The target is a YybH family protein from an unclassified Sphingobium. Its binding site is a largely hydrophobic face of beta strands, edged by loops, which the third and fourth helices of a 77-residue minibinder cover.

Target sequence: MKTKYTAGLIPIALAFAAPGVSAEVPGSAGQKDLVSAHAAWLARVNANDQVEGVKDFTDDALIVGGEGPIVEGRDAVRDYVAILGGRPGFNVAFDLERATVSSDGAIGYVIGSAMITSLDSNRRRVGGRVRLLTVWRKIDGVWKCYIDAPLSVPS

Starting binder: MKLNSEAMIYLKDFLSGDFDDEEFEKLLKELKDIEGEFNPQEKIVFFILQRLFDFYKKTKDKDLREFLKEIFRAAVD

Predicted structure:
């Protein structure tokens, strides 16, 4: 009885109290939070979670790139996200190159390589790799995407 | 990134140095007049810079201004 109580509390309490919460440098925590928000955004894109996915953007967000007009504002971003997420097998795989947050913690950017694919009518995976820049703003303690911009089309 | 036009190459060099807001705004206006000559990648970069320049022009915080310059340079790199 007492041995079970002591063993269960000591390992759990030490793990909970010590390693992950208080050890982070504030600037390091800001960059980690931005990277986490970016990853969660892409996970919602891949899951076609349109309701929560639109909340990842600022009210004045824009998507820059590809064919057609610039996508501006929350309603236009919602419609664009729905179209992309509705494509058969739509997937974004991202290789992080850099994430940086301003000294005041209010703005940041993420850059890396994104493999964007879907399935054509013959179930062949088509698409390509782009260099992806996203610019983020921290609004009411929450990272929101302000600019989503594929910068290049890989050869 | 492939920057094919002389004007976009000049913009990249301009962003690598010191510049004032009036010079940058004038350059962006001049580039607007010839944007039909840009390839698709250059058009994307140009639009990002125009949008971010409006934000840059309004901020007085020195550290934030330097951070935004880093983004300008990353967009053309």
């Amino acid at each position: 009885m007492k041995t079970k109580y002591t063993a269960g509390l000591i390992p759990i309490a030490l793990a909970f109290a010590a390693p992950g919460v208080s050890a982070e440098v504030p600037g390091s925590a800001g960059q980690k939070d931005l990277v986490s928000a970016h990853a969660a955004w892409l996970a919602r894109v891949n899951a076609n979670d349109q309701v929560e996915g639109v909340k990842d953007f600022t009210d004045d967000a824009l998507i820059v790139g590809g064919e057609g007009p610039i996508v501006e504002g929350r309603d236009a971003v919602r419609d664009y996200v729905a179209i992309l997420g509705g494509r058969p097998g739509f997937n974004v795989a991202f290789d992080l190159e850099r994430a940086t947050v301003s000294s005041d913690g209010a703005i940041g950017y993420v850059i890396g390589s994104a493999m964007i694919t879907s399935l054509d009518s013959n179930r062949r995976r088509v698409g390509g790799r782009v260099r992806l820049l996203t610019v983020w703003r921290k609004i009411d303690g929450v990272w929101k995407c302000y600019i989503d911009a594929p910068l290049s089309v890989p050869s | 990134m492939k920057l094919n036009s002389e004007a976009m190459i000049y913009l990249k060099d301009f962003l690598s140095g010191d510049f004032d807001d009036e010079e940058f705004e004038k350059l962006l206006k001049e580039l607007k007049d010839i944007e039909g000559e840009f390839n698709p990648q250059e058009k994307i970069v140009f639009f990002i810079l125009q949008r971010l320049f409006d934000f840059y022009k309004k901020t007085k915080d020195k550290d934030l201004r330097e951070f935004l310059k880093e983004i300008f340079r990353a967009a053309v790199d």

All structures and binding changes here are computed, not measured. Substitutions are always in the binder, and each round is compared with the parent sequence, the best design so far.

## Round 1

Problem: Binder Arg51 touches target Asp60, Leu62 and Tyr146 and forms a salt bridge with Glu72. Binder Asp63 grazes target Ser103, and Met1 has no steady contact. Can Met1Arg+Arg51Gly+Asp63Met out-bind the starting design?

Solution: No, it is predicted to fall far short, with no reliable binding arrangement. Glycine may both strip contacts and weaken helix 3.

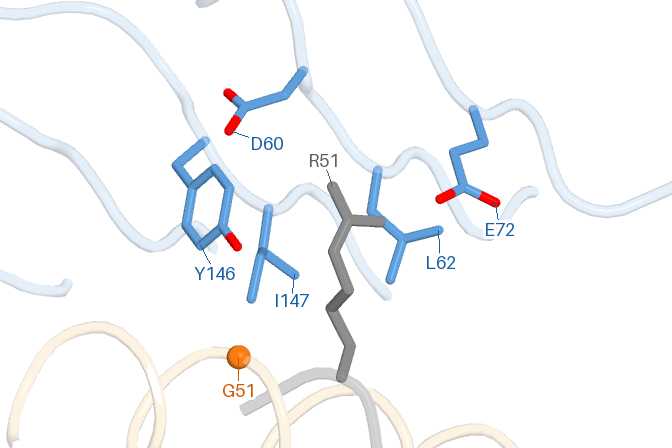
Arg51Gly near target Asp60, Leu62 and Glu72, with the old side chain gray, the new orange and the target blue. In every panel, a dashed line is a polar contact in that particular model; the text counts only contacts that most of the models share.

## Round 2

Problem: Binder Arg51 pairs with target Glu72, while Glu70 and the Ala74 backbone hydrogen-bond to target Tyr109 and Arg131, respectively. Is Arg51Gln+Glu70Leu+Ala74Leu expected to increase affinity?

Solution: No, a large decrease is expected. The binder cannot be placed with confidence, so lost polar contacts are only a possible cause.

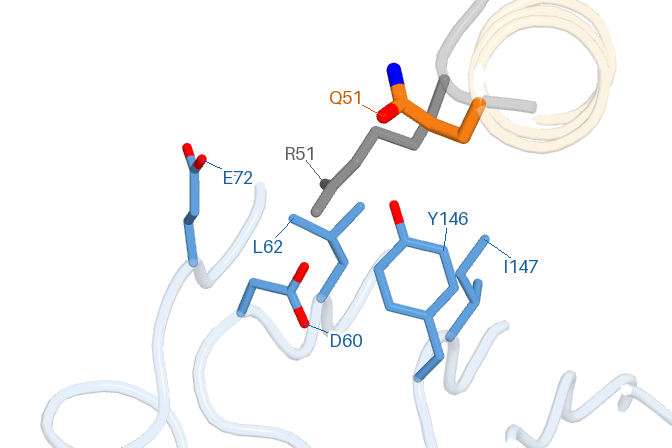
Arg51Gln near target Asp60, Glu72 and Tyr146.

## Round 3

Problem: Binder Phe47 rests on target Leu62, Val64 and Ile70, and Leu64 brushes target Ser102 and Ile107. Is Phe47Trp+Leu64Val worth synthesizing for tighter binding?

Solution: Probably not; predicted binding looks unchanged, so the parent sequence stays. Trp47 loses target Leu62 while Val64 settles against Ile107, and small gains and losses may cancel.

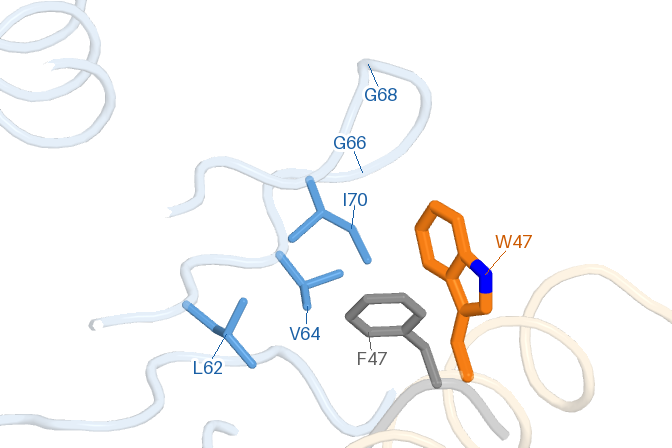
Phe47Trp near target Leu62, Val64 and Ile70.

## Round 4

Problem: Binder Gln41 touches target Ser152, Arg51 pairs with target Glu72, and Ala75 hardly reaches target Leu133 and Leu151. Can Gln41Asn+Arg51Glu+Ala75Met out-bind the parent sequence?

Solution: Yes, it is predicted to, and all three are carried forward. Asn41 hydrogen-bonds to the Ser152 backbone, while Met75 lies against Leu133 and makes a backbone hydrogen bond with target Arg131. Glu51 keeps only target Leu62, suggesting that the salt bridge is dispensable alongside these gains.

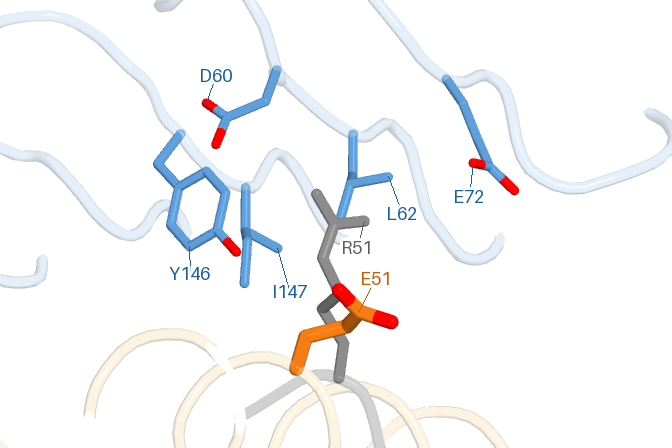
Arg51Glu near target Leu62, Glu72 and Tyr146.

## Round 5

Problem: Binder Leu52 sits against target Tyr146 and Ile147, and Leu64 against target Ile107. Is Leu52Ile+Leu64Trp expected to increase affinity?

Solution: No, a large drop is expected. Neither new residue holds a steady contact, suggesting that shape matters here as well as hydrophobicity.

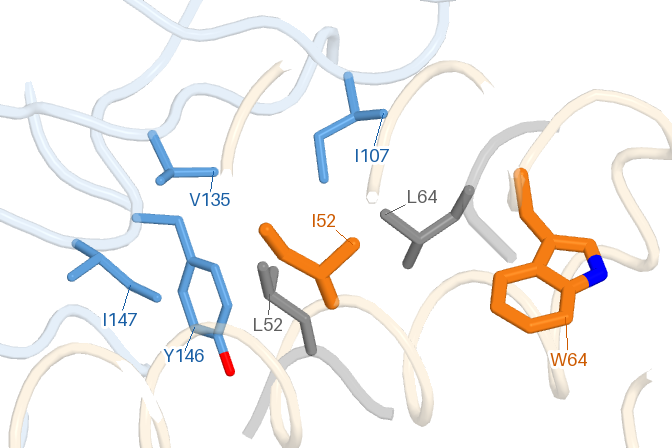
Leu52Ile+Leu64Trp near target Ile107, Tyr146 and Ile147.

## Round 6

Problem: Binder Phe67, in helix 4, spans target Thr100, Val101, Ser102, Ile107, Gly108 and Tyr109, while Leu52 meets target Tyr146 and Ile147. Is Leu52Phe+Phe67Gln worth making for tighter binding?

Solution: No, predicted binding is far worse, and no dependable complex emerges. A flexible, polar glutamine probably cannot replace the broad ring, though Phe52 may share the blame.

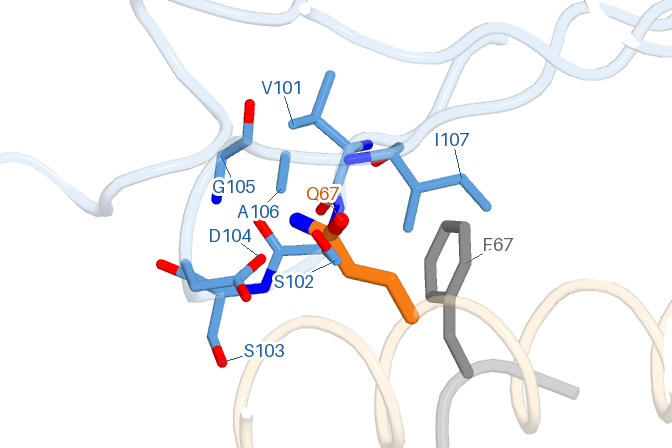
Phe67Gln, laid onto the earlier pose, near target Val101, Ser102 and Ile107.

## Round 7

Problem: Binder Asn41 hydrogen-bonds to target Ser152, while Phe67 and Glu70 both touch target Tyr109. Can Asn41Thr+Phe67Ser+Glu70Ile out-bind the parent sequence?

Solution: No, it falls far short in the prediction, and its placement is uncertain. Small serine would likely leave the patch beneath Phe67 uncovered.

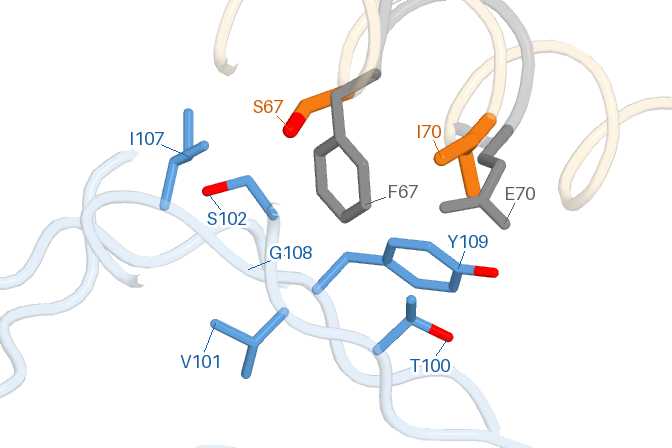
Phe67Ser+Glu70Ile, laid onto the earlier pose, near target Ile107 and Tyr109.

## Round 8

Problem: Binder Leu52 contacts target Tyr146 and Ile147, and Phe67 and Glu70 share target Tyr109. Is Leu52Ile+Phe67Ile+Glu70Asp expected to raise affinity?

Solution: No, a large decrease is expected. Asp70 keeps Tyr109, but Ile52 moves to target Val135, and Ile67 loses target Val101, Ile107 and Gly108. A branched side chain seems to cover these strands less well than a flat ring.

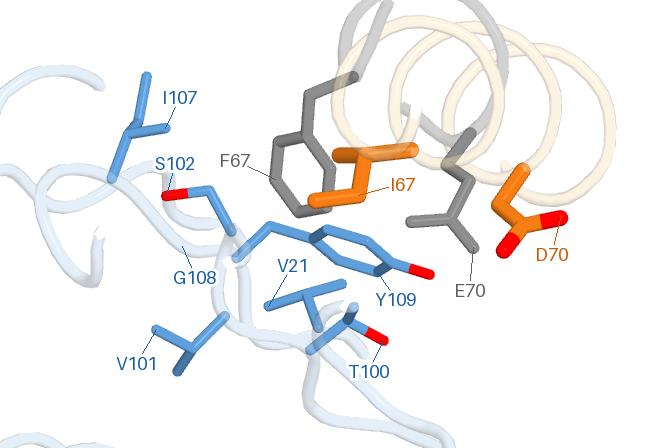
Phe67Ile+Glu70Asp near target Thr100, Ser102 and Tyr109.

## Round 9

Problem: Binder Phe67, Glu70 and Ala74 all lean on target Tyr109. Is Phe67Leu+Glu70Gln+Ala74Ile worth synthesizing for tighter binding?

Solution: No, it is predicted to bind far worse. Gln70 hydrogen-bonds to Tyr109 and Ile74 reaches target Ile111, but Leu67 gives up target Val101, Ser102 and Gly108, which may outweigh those gains.

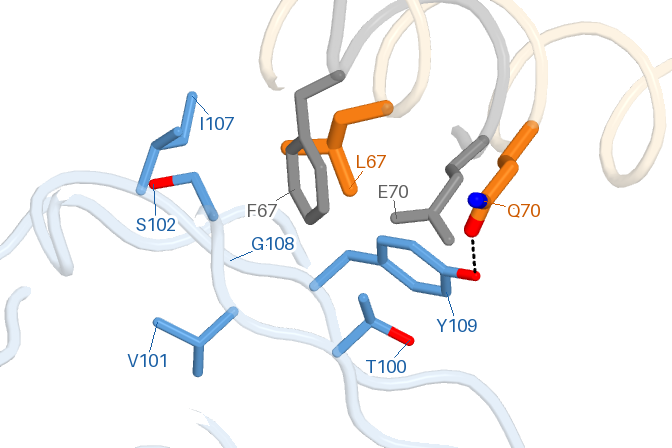
Phe67Leu+Glu70Gln near target Thr100, Ile107 and Tyr109.

## Round 10

Problem: Binder Ile44, in helix 3, covers target Val64, Gly65 and Leu151, and Glu70 touches target Tyr109. Can Ile44Asn+Glu70Phe out-bind the parent sequence?

Solution: No, modelled binding is far weaker. Phe70 adds target Arg98, but Asn44 retains only Val64. A polar amide probably suits this nonpolar patch poorly.

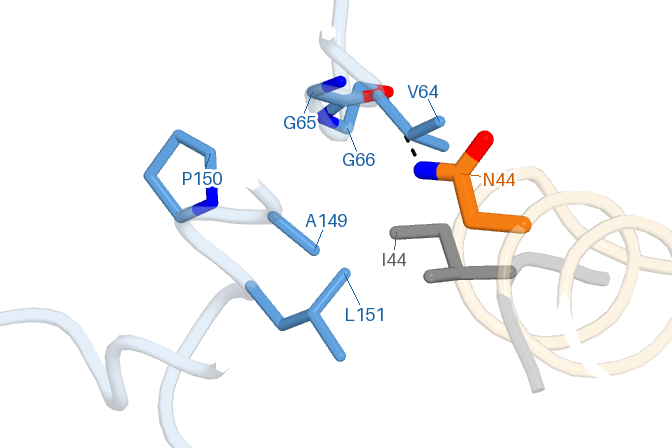
Ile44Asn near target Val64, Gly65 and Leu151.

## Round 11

Problem: Again, binder Ile44 starts on target Val64, Gly65 and Leu151, and Glu70 on target Tyr109. Is Ile44Val+Glu70Thr expected to increase affinity?

Solution: Yes, an increase is expected, and this becomes the parent sequence. Val44 keeps Val64 and Leu151, and Thr70 stays by Tyr109. No contacts are added; smaller side chains or one less negative charge may help, but neither substitution is tested alone.

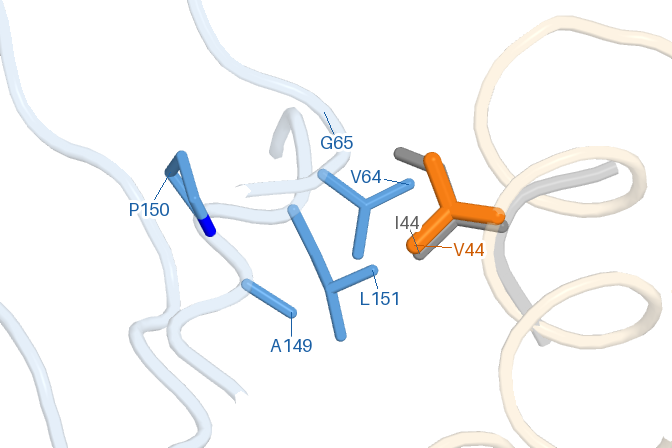
Ile44Val near target Val64, Gly65 and Leu151.

## Round 12

Problem: Binder Gly36, in helix 2, and Leu68 and Lys69, in helix 4, make no lasting target contact. Is Gly36Ser+Leu68Ile+Lys69Ile worth making for tighter binding?

Solution: Yes, likely so: predicted binding improves, and all three are kept. The new residues also lack steady contacts, so the interface does not explain the gain. An effect on the binder's own fold is possible.

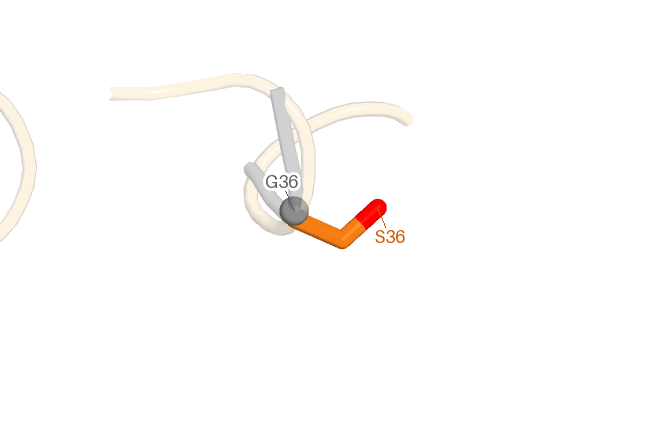
Gly36Ser, with no target residue close enough to draw.

## Round 13

Problem: Binder Glu51 touches target Leu62, Asp61 lies near the like-charged target Asp104, and Ile71 rests on target Tyr109 and Val135. Can Glu51Tyr+Asp61Leu+Ile71Asn out-bind the parent sequence?

Solution: No, it is computed to fall far short, without a trustworthy bound position. Putting polar asparagine into Ile71's hydrophobic contact is one plausible cause.

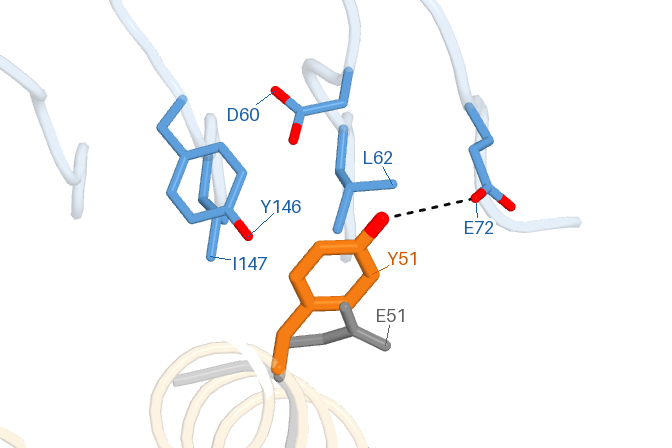
Glu51Tyr near target Leu62, Glu72 and Tyr146.

## Round 14

Problem: Binder Val44 and Phe47 cover the patch around target Val64, while Asp77 has no steady partner. Is Val44Thr+Phe47Thr+Asp77Trp expected to raise affinity?

Solution: No, a steep decrease is expected. None of the new residues holds the target, and binder Ile48 loses Val64 too. The threonines probably deprive helix 3 of its hydrophobic footing.

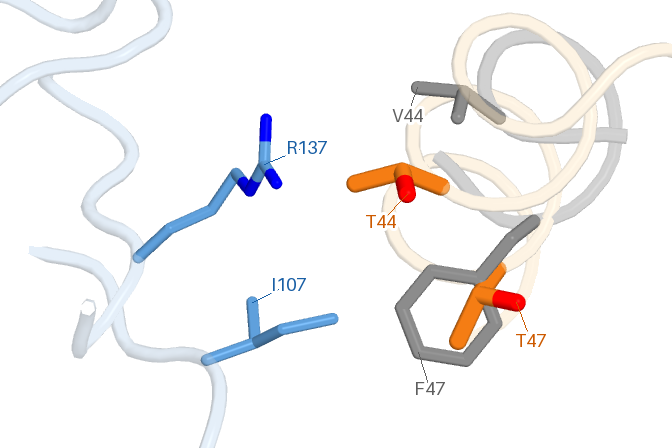
Val44Thr+Phe47Thr, with the old binder laid onto the new pose and target Ile107 and Arg137 drawn.

## Round 15

Problem: Binder Glu51 touches target Leu62, Asp63 meets target Asp104, and Phe67 spans the strands around target Gly108. Is Glu51Arg+Asp63Glu+Phe67Leu worth synthesizing for tighter binding?

Solution: No, it is predicted to bind worse. Arg51 restores the salt bridge to target Glu72, and Glu63 hydrogen-bonds to target Ser103. However, Leu67 loses target Thr100, Val101 and Ser102, which may cost more than the polar contacts return.

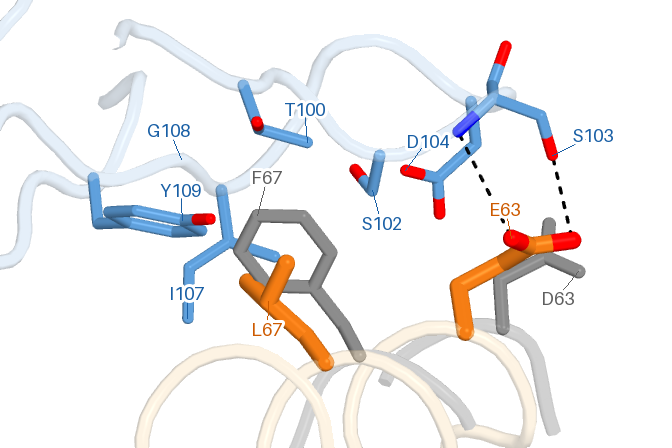
Phe67Leu+Asp63Glu near target Ser103, Asp104 and Tyr109.

## Round 16

Problem: Binder Thr70 now only grazes target Tyr109, while Ala74 touches that ring and target Arg131. Can Thr70Gln+Ala74Ile out-bind the parent sequence?

Solution: No, predicted binding is far weaker. Gln70 hydrogen-bonds to Tyr109, but Ile74 trades that ring for target Arg98 and Ile111, and binder Ile48 loses target Ile147. Bulk at position 74 may disturb the binder's seating, consistent with rounds 2 and 9.

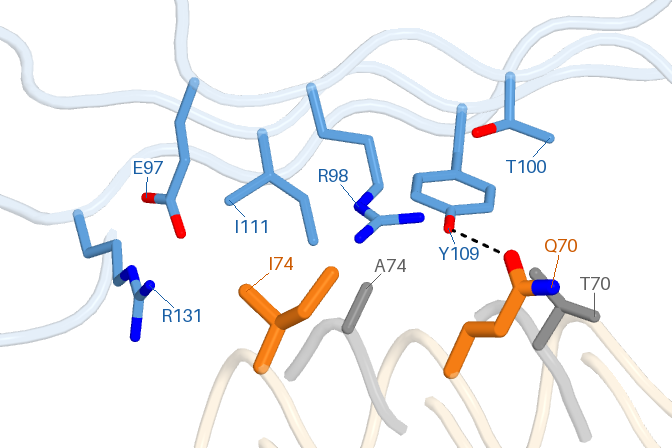
Ala74Ile+Thr70Gln near target Arg98, Tyr109 and Ile111.

## Round 17

Problem: Binder Phe47 covers target Leu62, Val64 and Ile70, Leu52 meets target Ile147, and Thr70 skims target Tyr109. Is Phe47Tyr+Leu52Met+Thr70Met expected to increase affinity?

Solution: No, a large decrease is expected. The binder shifts, Tyr47 loses Leu62, and both methionines make only glancing contact. The longer side chains may not fit the original arrangement.

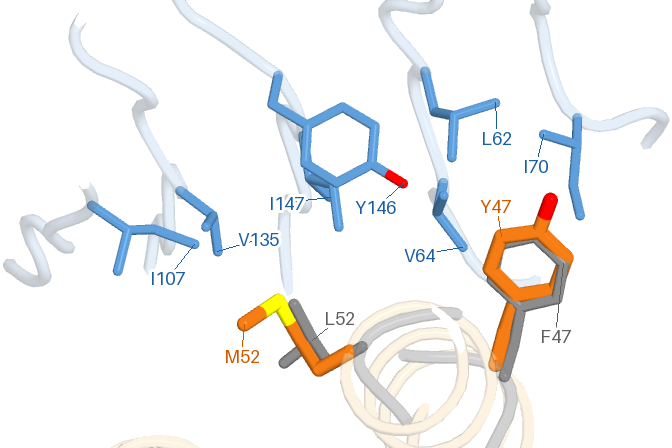
Phe47Tyr+Leu52Met near target Leu62, Val64 and Ile147.

## Round 18

Problem: Binder Glu51 touches target Leu62, Phe67 lies across the strands around target Gly108, and Met75 meets target Leu133 and Leu151. Is Glu51Leu+Phe67Met+Met75Leu worth making for tighter binding?

Solution: No, modelled binding is far worse. Both leucines preserve the earlier contacts, whereas Met67 loses target Thr100, Val101 and Gly108, making the missing ring the likeliest cause.

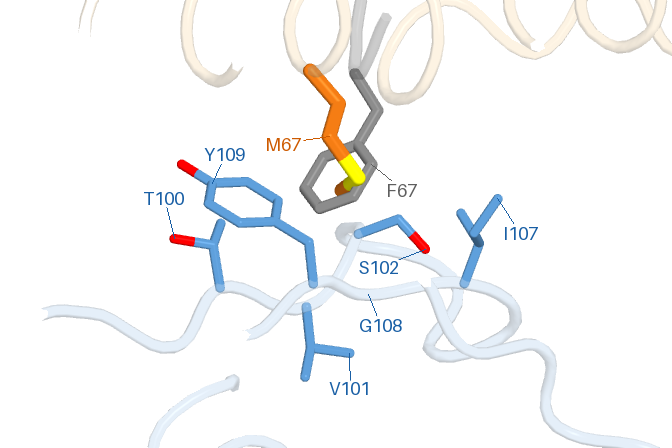
Phe67Met near target Thr100, Gly108 and Tyr109.

## Round 19

Problem: Binder Leu52 touches target Ile147, Thr70 brushes target Tyr109, and Ile71 sits on target Tyr109 and Val135. Can Leu52Lys+Thr70Ser+Ile71Val out-bind the parent sequence?

Solution: No, it is predicted to fall far short, with no convincing complex. Burying lysine's charge could be costly, and the shorter valine may loosen packing.

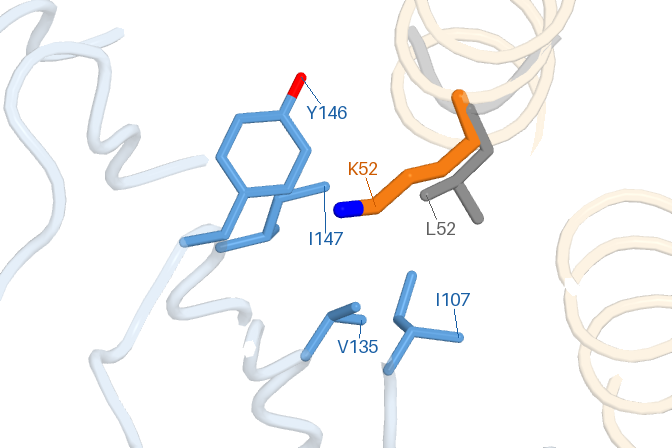
Leu52Lys, laid onto the earlier pose, near target Val135 and Ile147.

## What the target favors

The best design comes from round 12 and is predicted to bind far better than the start. It carries Gly36Ser+Gln41Asn+Ile44Val+Arg51Glu+Leu68Ile+Lys69Ile+Glu70Thr+Ala75Met.

Final binder: MKLNSEAMIYLKDFLSGDFDDEEFEKLLKELKDIESEFNPNEKVVFFILQELFDFYKKTKDKDLREFIITIFRAMVD

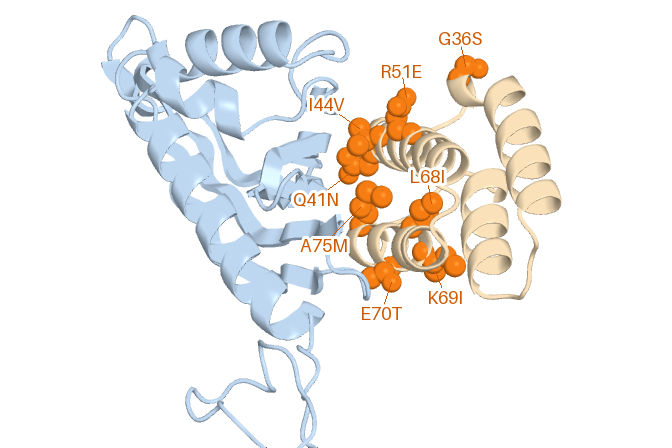
The final complex, with the target pale blue, the binder pale orange and changed side chains as orange spheres.

On binder helix 4, the predictions favor an aromatic Phe67 across the strands, a hydrophobic Ile71 on target Tyr109 and Val135, a small Ala74, and Met75 reaching target Leu133 and Leu151. On helix 3, they favor nonpolar Val44, Phe47, Ile48 and Leu52 over target Leu62, Val64 and Ile147, with Asn41 hydrogen-bonding to target Ser152 at the edge.

Because substitutions come in groups, these individual preferences remain inferences. The predictions argue against replacing Phe67 or Leu52, enlarging Ala74, putting polar side chains at binder positions 44, 47 or 71, and trading close hydrophobic packing for extra hydrogen bonds or a salt bridge.